The target was an NlpC/P60 domain-containing protein from Comamonadaceae.

Target sequence: MHSGKRELIVGAGWLALAGLAGCAAPLATRTDAAIPWPSSISDQQAGEAAFLALGLVGTPYRYGGNTPETGFDCSGLIGYVYQQSAGISLPRTVAQISRWGQSIDAGAVRAGDLVIFGSNGVASHAAIHAGESRFVHAPSTGGTVRLNVISERYWKTRLLDYRRA

Starting minibinder sequence: QQSEALALMQLAMRLLIKLIIKILDEEDDDDDDDDDDDDEKEHIREAIKKLIKEFRALFKSAQQ

In silico complex, binder last:
Amino acid sequence: MHSGKRELIVGAGWLALAGLAGCAAPLATRTDAAIPWPSSISDQQAGEAAFLALGLVGTPYRYGGNTPETGFDCSGLIGYVYQQSAGISLPRTVAQISRWGQSIDAGAVRAGDLVIFGSNGVASHAAIHAGESRFVHAPSTGGTVRLNVISERYWKTRLLDYRRA
Amino acid sequence: QQSEALALMQLAMRLLIKLIIKILDEEDDDDDDDDDDDDEKEHIREAIKKLIKEFRALFKSAQQ
């Protein structure tokens, strides 16, 4: 691991096993690693959903709402931006959304993936990951669509899962 | 040519997302007691909405 010697590794891979063209360990790269689960929408469509959601910050919360004109509840916001960006329909309830698609590790989450919150394993709130560990959501009656940080204590302690459509 | 334009537009969207996040983060950190701050926050949010609307229209046009 630490050689302690001053060696210039030019074109070398890992352990200098075969110069640049033949490093063994790098063969576990993208071509050998199976894509864990192909999304039903493209990276571009997911990014557009996050982009749209950011533009809705400030829109009033409305129980049962699913349009900018009427306001949004948490799952209504998600459904709206996914319909607009990808033309797909998501389940309408948080419980259904929390089981929809595929669970994604925190290190692989992308803008547009869904963030699932709750307590004791029971999903009660959902949001759109905006990237940079931020999420956009319609929080509750009396509030507006807003951007929050996942690492804030309130949200961190309620984080259950990430879902990819 | 069209695929290159789409790739640049996708990169631009990702950069705009990062920029918008930073703008909104700074909005939350400011003291909210100043009336001028309230007007500025509303202008910023309106500018973000307009930017997103115009960029999406351009992006859809480039996808054809």

All structures and binding effects described here were computed, and none was measured.

## Variant 1

The starting binder, the first template, received Leu16Phe/Lys18Leu/Ile21Ala. Leu16 had touched the target's Phe51, Lys18 its Glu132, and Ile21 its Leu54, Ala130, Glu132, Arg134 and Leu147. Predicted affinity fell sharply, and no reliable pose emerged. Shortening Ile21 may have emptied a largely nonpolar patch, though no replacement was tested alone.

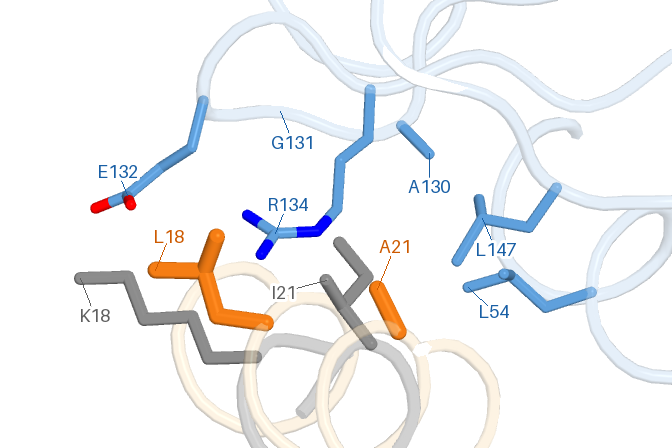
Ile21Ala and Lys18Leu (old side chains gray, new orange) near target Leu54, Glu132, Arg134 and Leu147 (blue). Each close-up shows one of several predicted models, with close polar atoms joined by dashes; the text follows the consensus of the predictions, so the two can differ.

## Variant 2

Leu24Tyr/Phe59Asp changed a leucine lying against target Val57 and Leu147 and a phenylalanine against target Gln44. The variant ranked far worse and could not be placed with confidence. Crowding by tyrosine or the exchange of a ring for a charge could have been responsible.

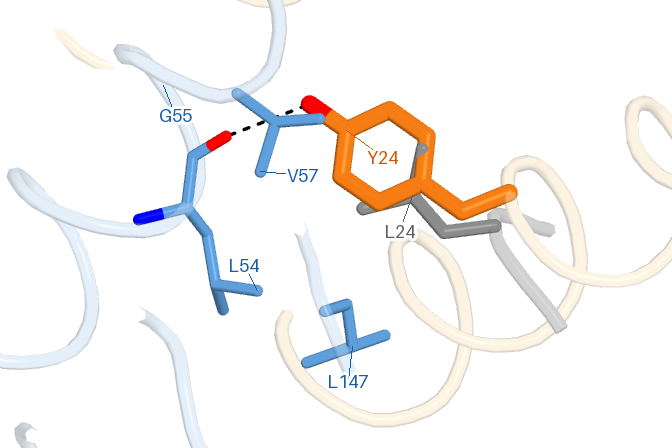
Leu24Tyr beside target Leu54, Val57 and Leu147.

## Variant 3

Asp25Tyr replaced the binder's salt-bridge partner for target Arg134. It was predicted to be deleterious. Tyrosine only grazed target Arg134, Leu147 and Val149, and binder Ile21 lost contact with target Glu132. Such loose packing probably could not make up for the charge pair.

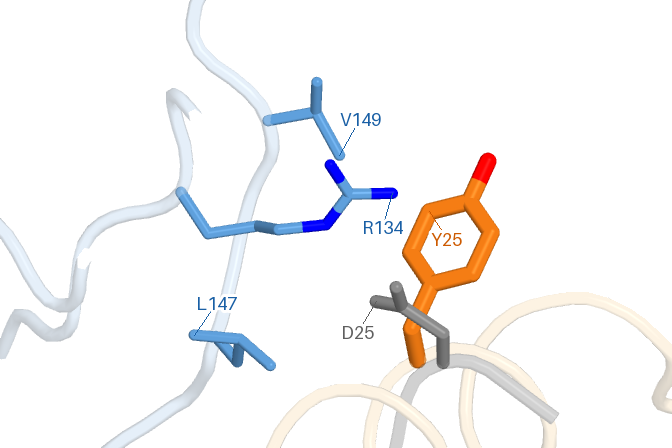
Asp25Tyr with target Arg134, Leu147 and Val149.

## Variant 4

In Met13Glu/Lys49Trp, the methionine had rested on target Gly47, Glu48 and Phe51, and the lysine on target Gly55. Predicted affinity fell. Trp49 reached target Leu52, Gly55 and Leu56, while Glu13 still touched Phe51 but sat close to Glu48. Repulsion between the acids was a plausible cause, though tryptophan may have contributed.

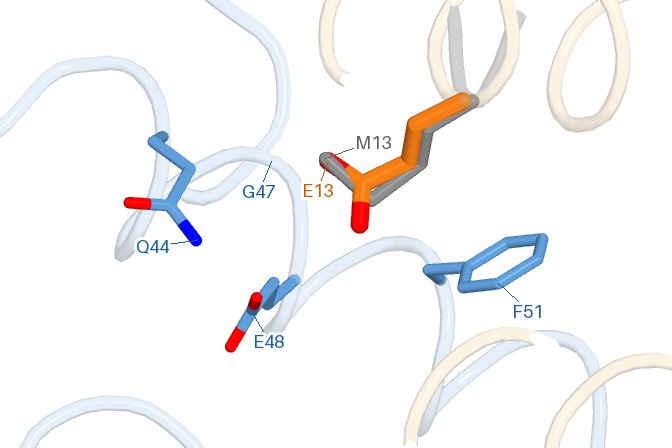
Met13Glu near target Gly47, Glu48 and Phe51.

## Variant 5

Met13Arg/Arg45Phe changed the same methionine and an arginine that only brushed target Val57. This variant ranked better and became the template.

In a shifted pose, Arg13 kept methionine's contacts, formed a salt bridge with target Glu48 and hydrogen-bonded to the backbone of target Gln44. Phe45 covered target Val57 and Gly58. Binder Arg56 gained contact with Glu48, while Ile21 left target Glu132 and Lys49 eased away from target Gly55. Complementary charge and new nonpolar packing may both have helped.

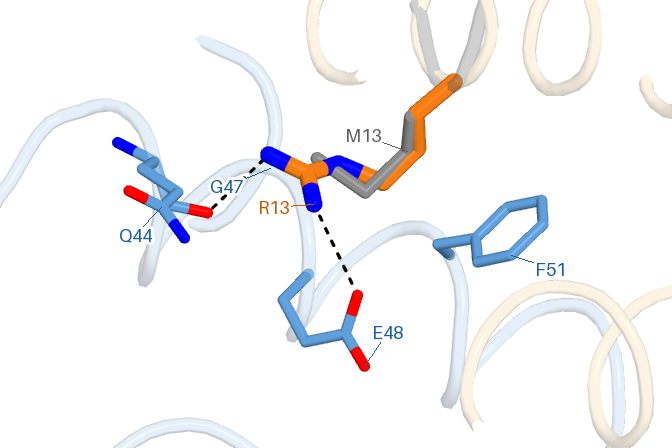
Met13Arg with target Gln44, Glu48 and Phe51, the old binder laid onto the new pose.

## Variant 6

Ile52Gln/Gln64Tyr altered an isoleucine seated on target Phe51 and Leu54 and a terminal residue with no lasting contact. A weaker binder was expected. The pose shifted, returning binder Lys49 to target Gly55, and Tyr64 stayed free. Gln52 touched target Phe51 and Leu52 and hydrogen-bonded to the Phe51 backbone, but an amide probably suited these nonpolar surroundings poorly.

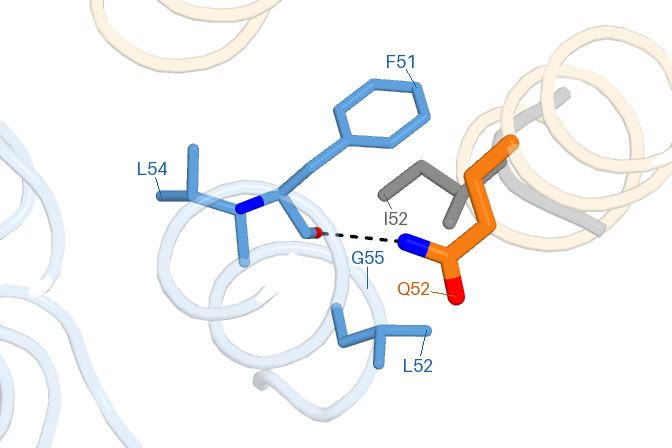
Ile52Gln among target Phe51, Leu52 and Leu54.

## Variant 7

Ile20Met exchanged a binder side chain that leaned on target Leu54. Predicted affinity dropped steeply. With no dependable pose, contacts could not explain why, although the site may need isoleucine's compact, branched shape more than a long, flexible chain.

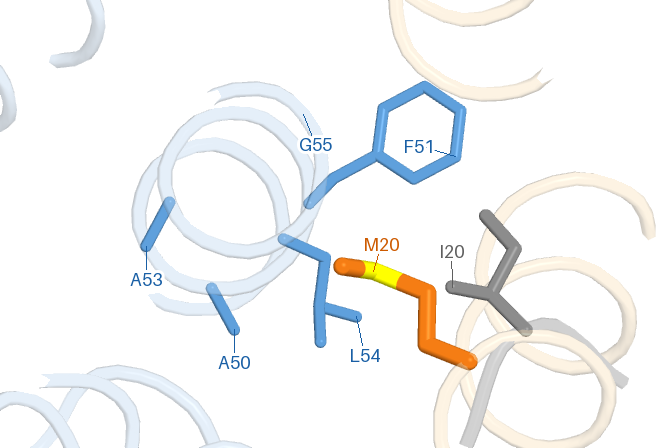
Ile20Met near target Phe51 and Leu54, the variant laid onto the earlier pose.

## Variant 8

Ile52Leu moved the branch point of the side chain facing target Phe51 and Leu54. The replacement was predicted to be strongly deleterious, and the pose became uncertain. Since these residues are nonpolar isomers, shape was the likely cause.

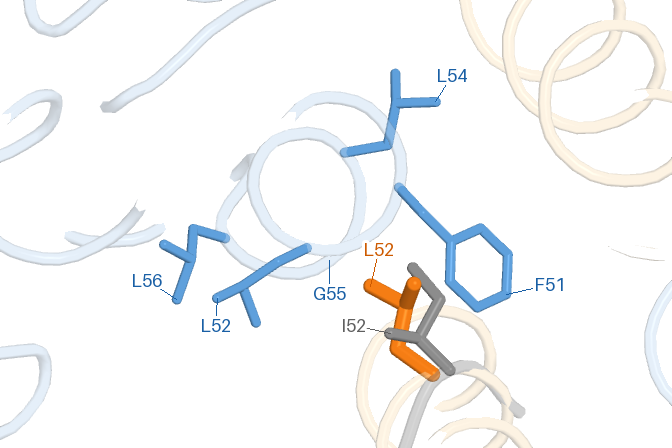
Ile52Leu near target Phe51, Leu54 and Gly55, the variant laid onto the earlier pose.

## Variant 9

Lys49Arg replaced a lysine that now only skimmed target Gly55. It was predicted to be neutral and was not kept. Arginine lay against Gly55 and hydrogen-bonded to the backbone of target Val57, contacts that apparently added little.

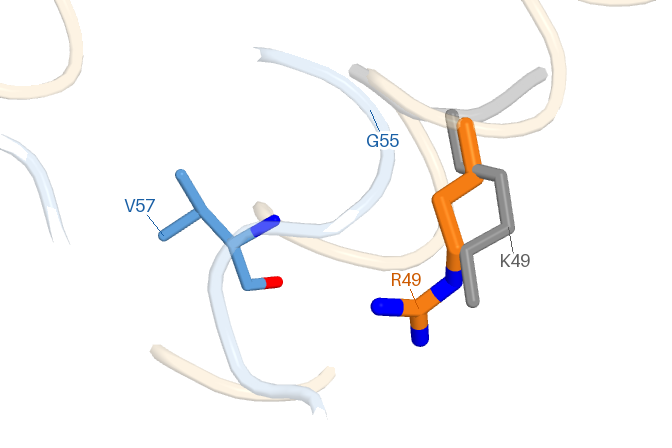
Lys49Arg with target Gly55 and Val57.

## Variant 10

Leu24Ala/Glu54Asn shortened the leucine on target Val57 and Leu147 and changed a glutamate without a steady partner. The variant ranked far worse. The binder adopted a different pose, in which neither new residue held a contact. Losing leucine's nonpolar anchor seemed the likelier cause.

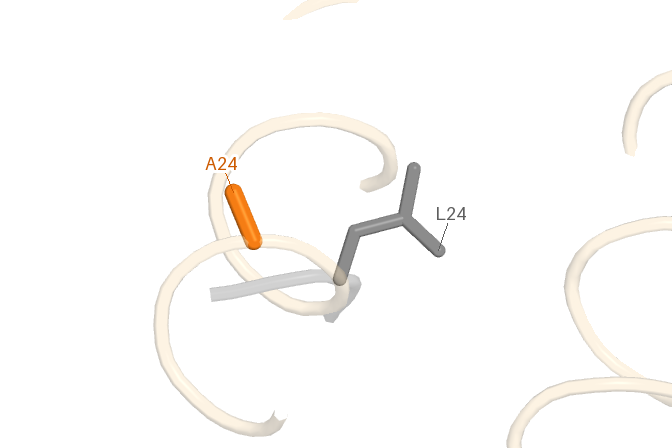
Leu24Ala, the old binder laid onto the new pose, with no target residue close enough to draw.

## Variant 11

Leu51Tyr changed a binder position that had no persistent contact with the target. Predicted affinity fell. Tyrosine reached target Gly13, and binder Leu8 met target Leu20, both outside the main site. These added contacts did not explain the decline.

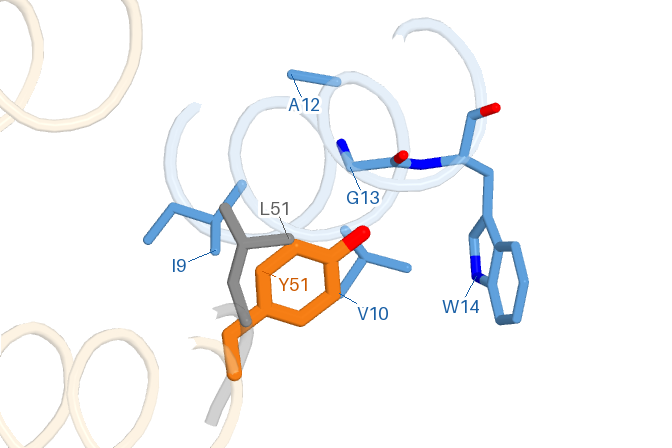
Leu51Tyr near target Ala12, Gly13 and Trp14.

## Variant 12

Ile52Val trimmed a carbon from the side chain on target Phe51 and Leu54. Predicted affinity rose, and this became the template. Valine sat against target Phe51 and Gly55. Taken with the glutamine and leucine variants, this suggested a tight space suited to a small nonpolar residue branched at its beta carbon.

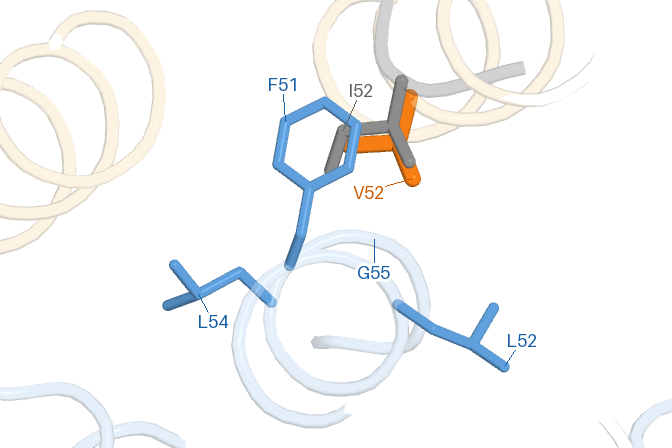
Ile52Val among target Phe51, Leu54 and Gly55.

## Variant 13

Before Ala12Gly/Leu16Tyr/Leu19Lys, binder Ala12 touched target Leu17, Leu16 touched target Gly13, Ala16 and Phe51, and Leu19 touched target Ala12. The variant was expected to be a much weaker binder.

Of those contacts, only Tyr16 on Phe51 remained. Binder Gln10 and Arg13 lost their hydrogen bonds to target Gln44, and Ile21 left target Leu54. Reduced nonpolar packing and glycine's tendency to loosen a helix were both possible causes.

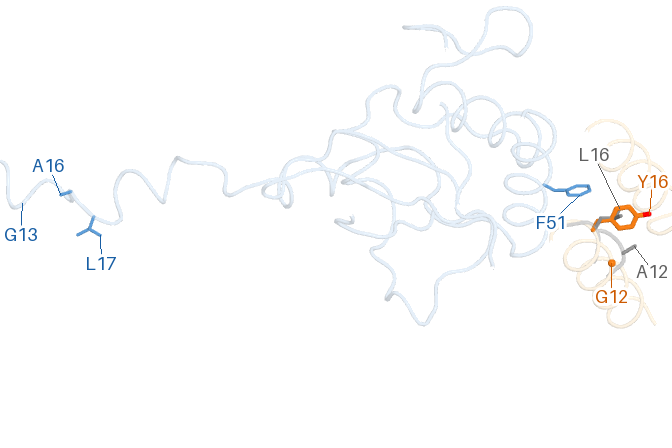
Leu16Tyr and Ala12Gly with target Gly13, Ala16, Leu17 and Phe51.

## Variant 14

Gln10Tyr/Ala62Val replaced a glutamine hydrogen-bonded to target Gln44 and an alanine with no stable contact. The ranking was essentially unchanged, so the template stayed. In a shifted pose, Tyr10 rested on Gln44 and Val62 remained free. Ring packing may have offset the missing hydrogen bond.

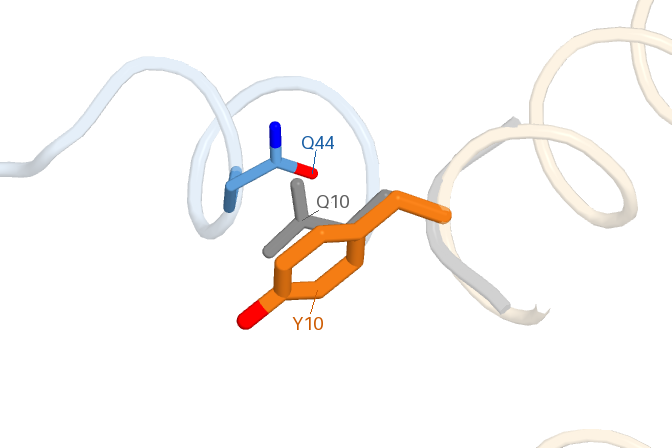
Gln10Tyr beside target Gln44.

## Variant 15

Leu16Ala/Arg56Ile changed the leucine on target Gly13, Ala16 and Phe51, and an arginine that spanned target Phe51 and Leu52, paired with Glu48 and hydrogen-bonded to the Gln84 backbone. Predicted affinity fell greatly.

Both new residues still touched Phe51, and Ile56 kept Leu52, but arginine's polar interactions vanished. So did binder Arg13's salt bridge to Glu48 and Gln10's hydrogen bond to target Gln44. Losing this network probably mattered, as might the smaller side chain at position 16.

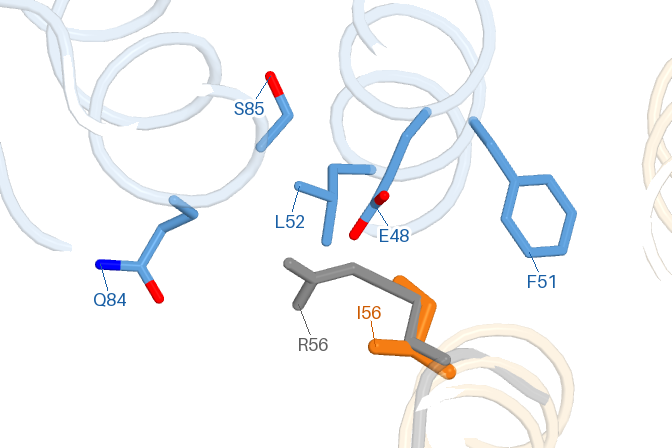
Arg56Ile with target Glu48, Phe51, Leu52 and Gln84.

## Variant 16

Arg13Lys/Ile17Phe/Glu27Asp altered the arginine engaging target Gln44, Gly47, Glu48 and Phe51, an isoleucine on target Phe51 and Leu54, and a glutamate grazing target Lys5. The combination ranked far worse.

Lys13 kept the Glu48 salt bridge but not the bond to Gln44, Phe17 additionally reached target Ala50 and Ala130, and Asp27 had no partner. The pose shifted, separating binder Gln10, Ile20 and Ile21 from target Gln44, Phe51 and Ala130, respectively. The bulky ring may have pushed the helix aside, though lysine could have shared the blame.

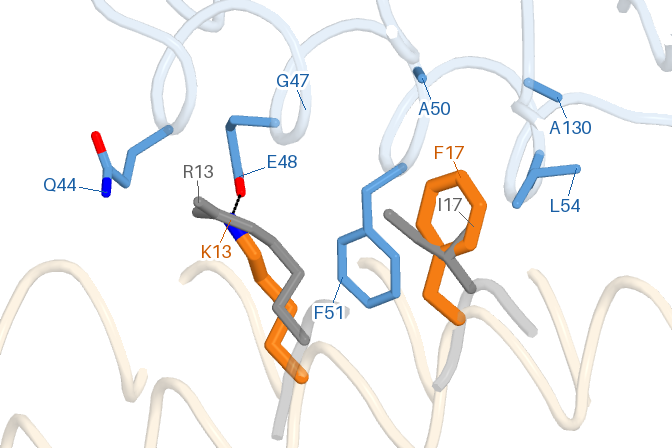
Ile17Phe and Arg13Lys near target Glu48, Ala50, Phe51, Leu54 and Ala130.

## Variant 17

In His43Arg/Phe45Tyr, the histidine had hydrogen-bonded to target Arg6 and the phenylalanine had covered target Val57 and Gly58. Predicted affinity held about level, and neither replacement was retained. Arg43 made no lasting contact, while Tyr45 preserved the ring's packing, suggesting that the bond to Arg6 was dispensable.

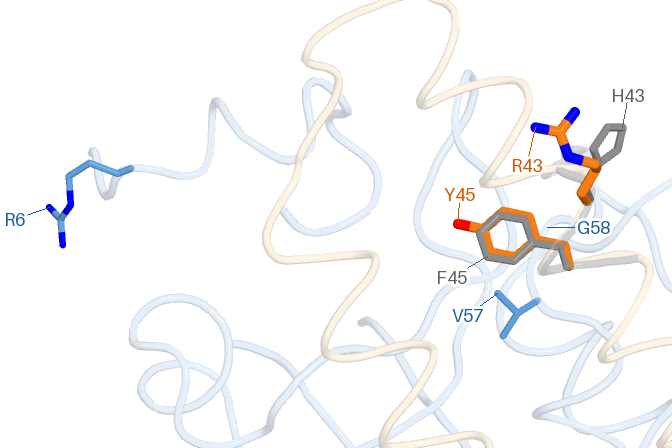
Phe45Tyr and His43Arg with target Arg6, Val57 and Gly58.

## Variant 18

Ala7Gln/Ile21Val changed an alanine that scarcely reached target Ala24 and the isoleucine on target Leu54, Ala130, Arg134 and Leu147. The pair was predicted to be neutral and was left behind. The pose shifted, Gln7 was free, and binder Gln10 lost its hydrogen bond to target Gln44. Val21 retained Leu54 and Arg134, which was perhaps enough packing.

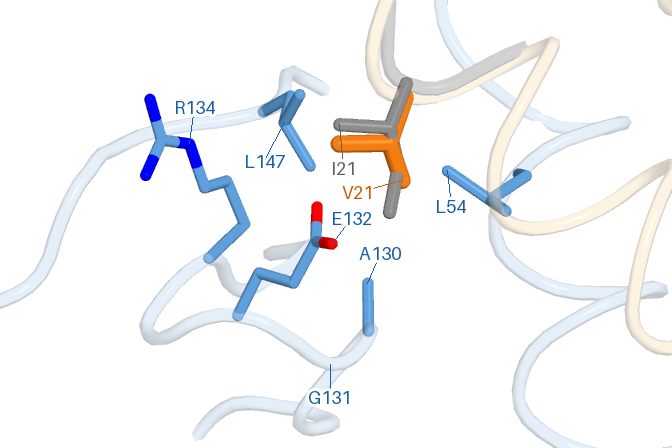
Ile21Val among target Leu54, Ala130, Arg134 and Leu147.

## Variant 19

Met9Leu/Gln10Tyr/Phe59Ile replaced a methionine with no steady contact, the glutamine hydrogen-bonded to target Gln44, and a phenylalanine also touching Gln44. The set was predicted to be beneficial and became the template.

Leu9 stayed free, Tyr10 lay on Gln44, and Ile59 just brushed target Glu48. These contacts offered no clear explanation. Gln10Tyr had earlier been part of a neutral pair, and no single replacement could be credited.

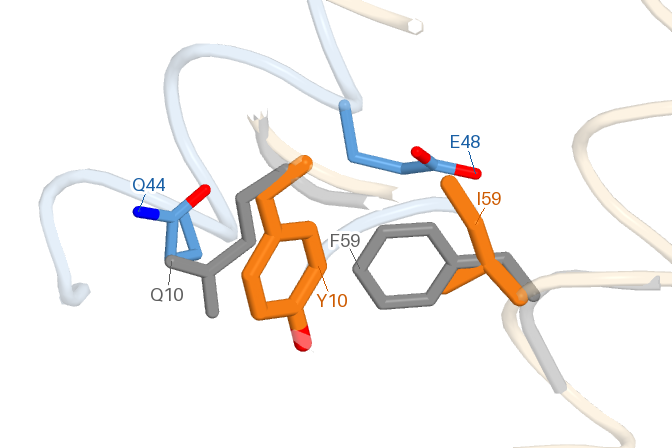
Gln10Tyr and Phe59Ile with target Gln44 and Glu48.

## Final design

Variant 19 was the best overall and ranked far better than the start, with a confidently predicted interface. It carried Met9Leu/Gln10Tyr/Met13Arg/Arg45Phe/Ile52Val/Phe59Ile.

Final sequence: QQSEALALLYLARRLLIKLIIKILDEEDDDDDDDDDDDDEKEHIFEAIKKLVKEFRALIKSAQQ

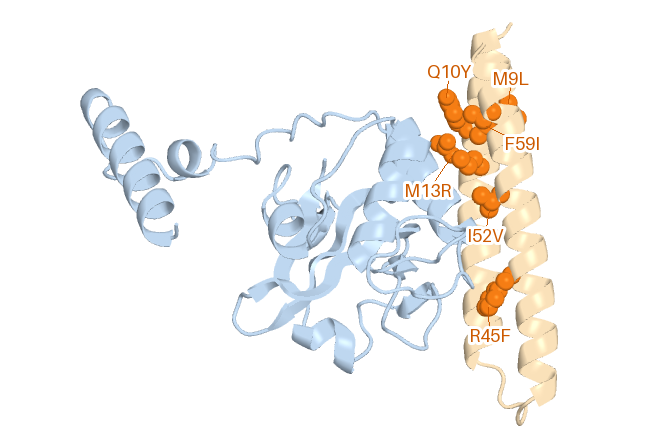
The final complex, with the target pale blue, the binder pale orange and side chains that differ from the start as orange spheres.

## What the target wants

The predictions favored a closely fitted nonpolar core over target Phe51 and Leu54, extending to Val57 and Leu147. The binder supplied it with Leu16, Ile17, Ile20, Ile21 and Leu24 on the first helix and Val52 and Phe55 on the second. Shape mattered: isoleucine ranked above methionine at position 20, and valine led at 52. Valine appeared tolerable at 21, and either phenylalanine or tyrosine at 45 could cover target Val57 and Gly58.

Around that core, the predictions favored complementary charges, with binder Arg13 and Arg56 at target Glu48 and binder Asp25 at target Arg134. The final model also paired binder Asp28 with target Arg146, though no variant tested this.

Single replacements argued against methionine at binder position 20, leucine at 52 and tyrosine at 25 or 51. With less certainty, combined replacements argued against an acid at 13, a polar residue at 52, the loss of Arg56, aromatic rings at 16, 17 or 24, and alanine at 16, 21 or 24.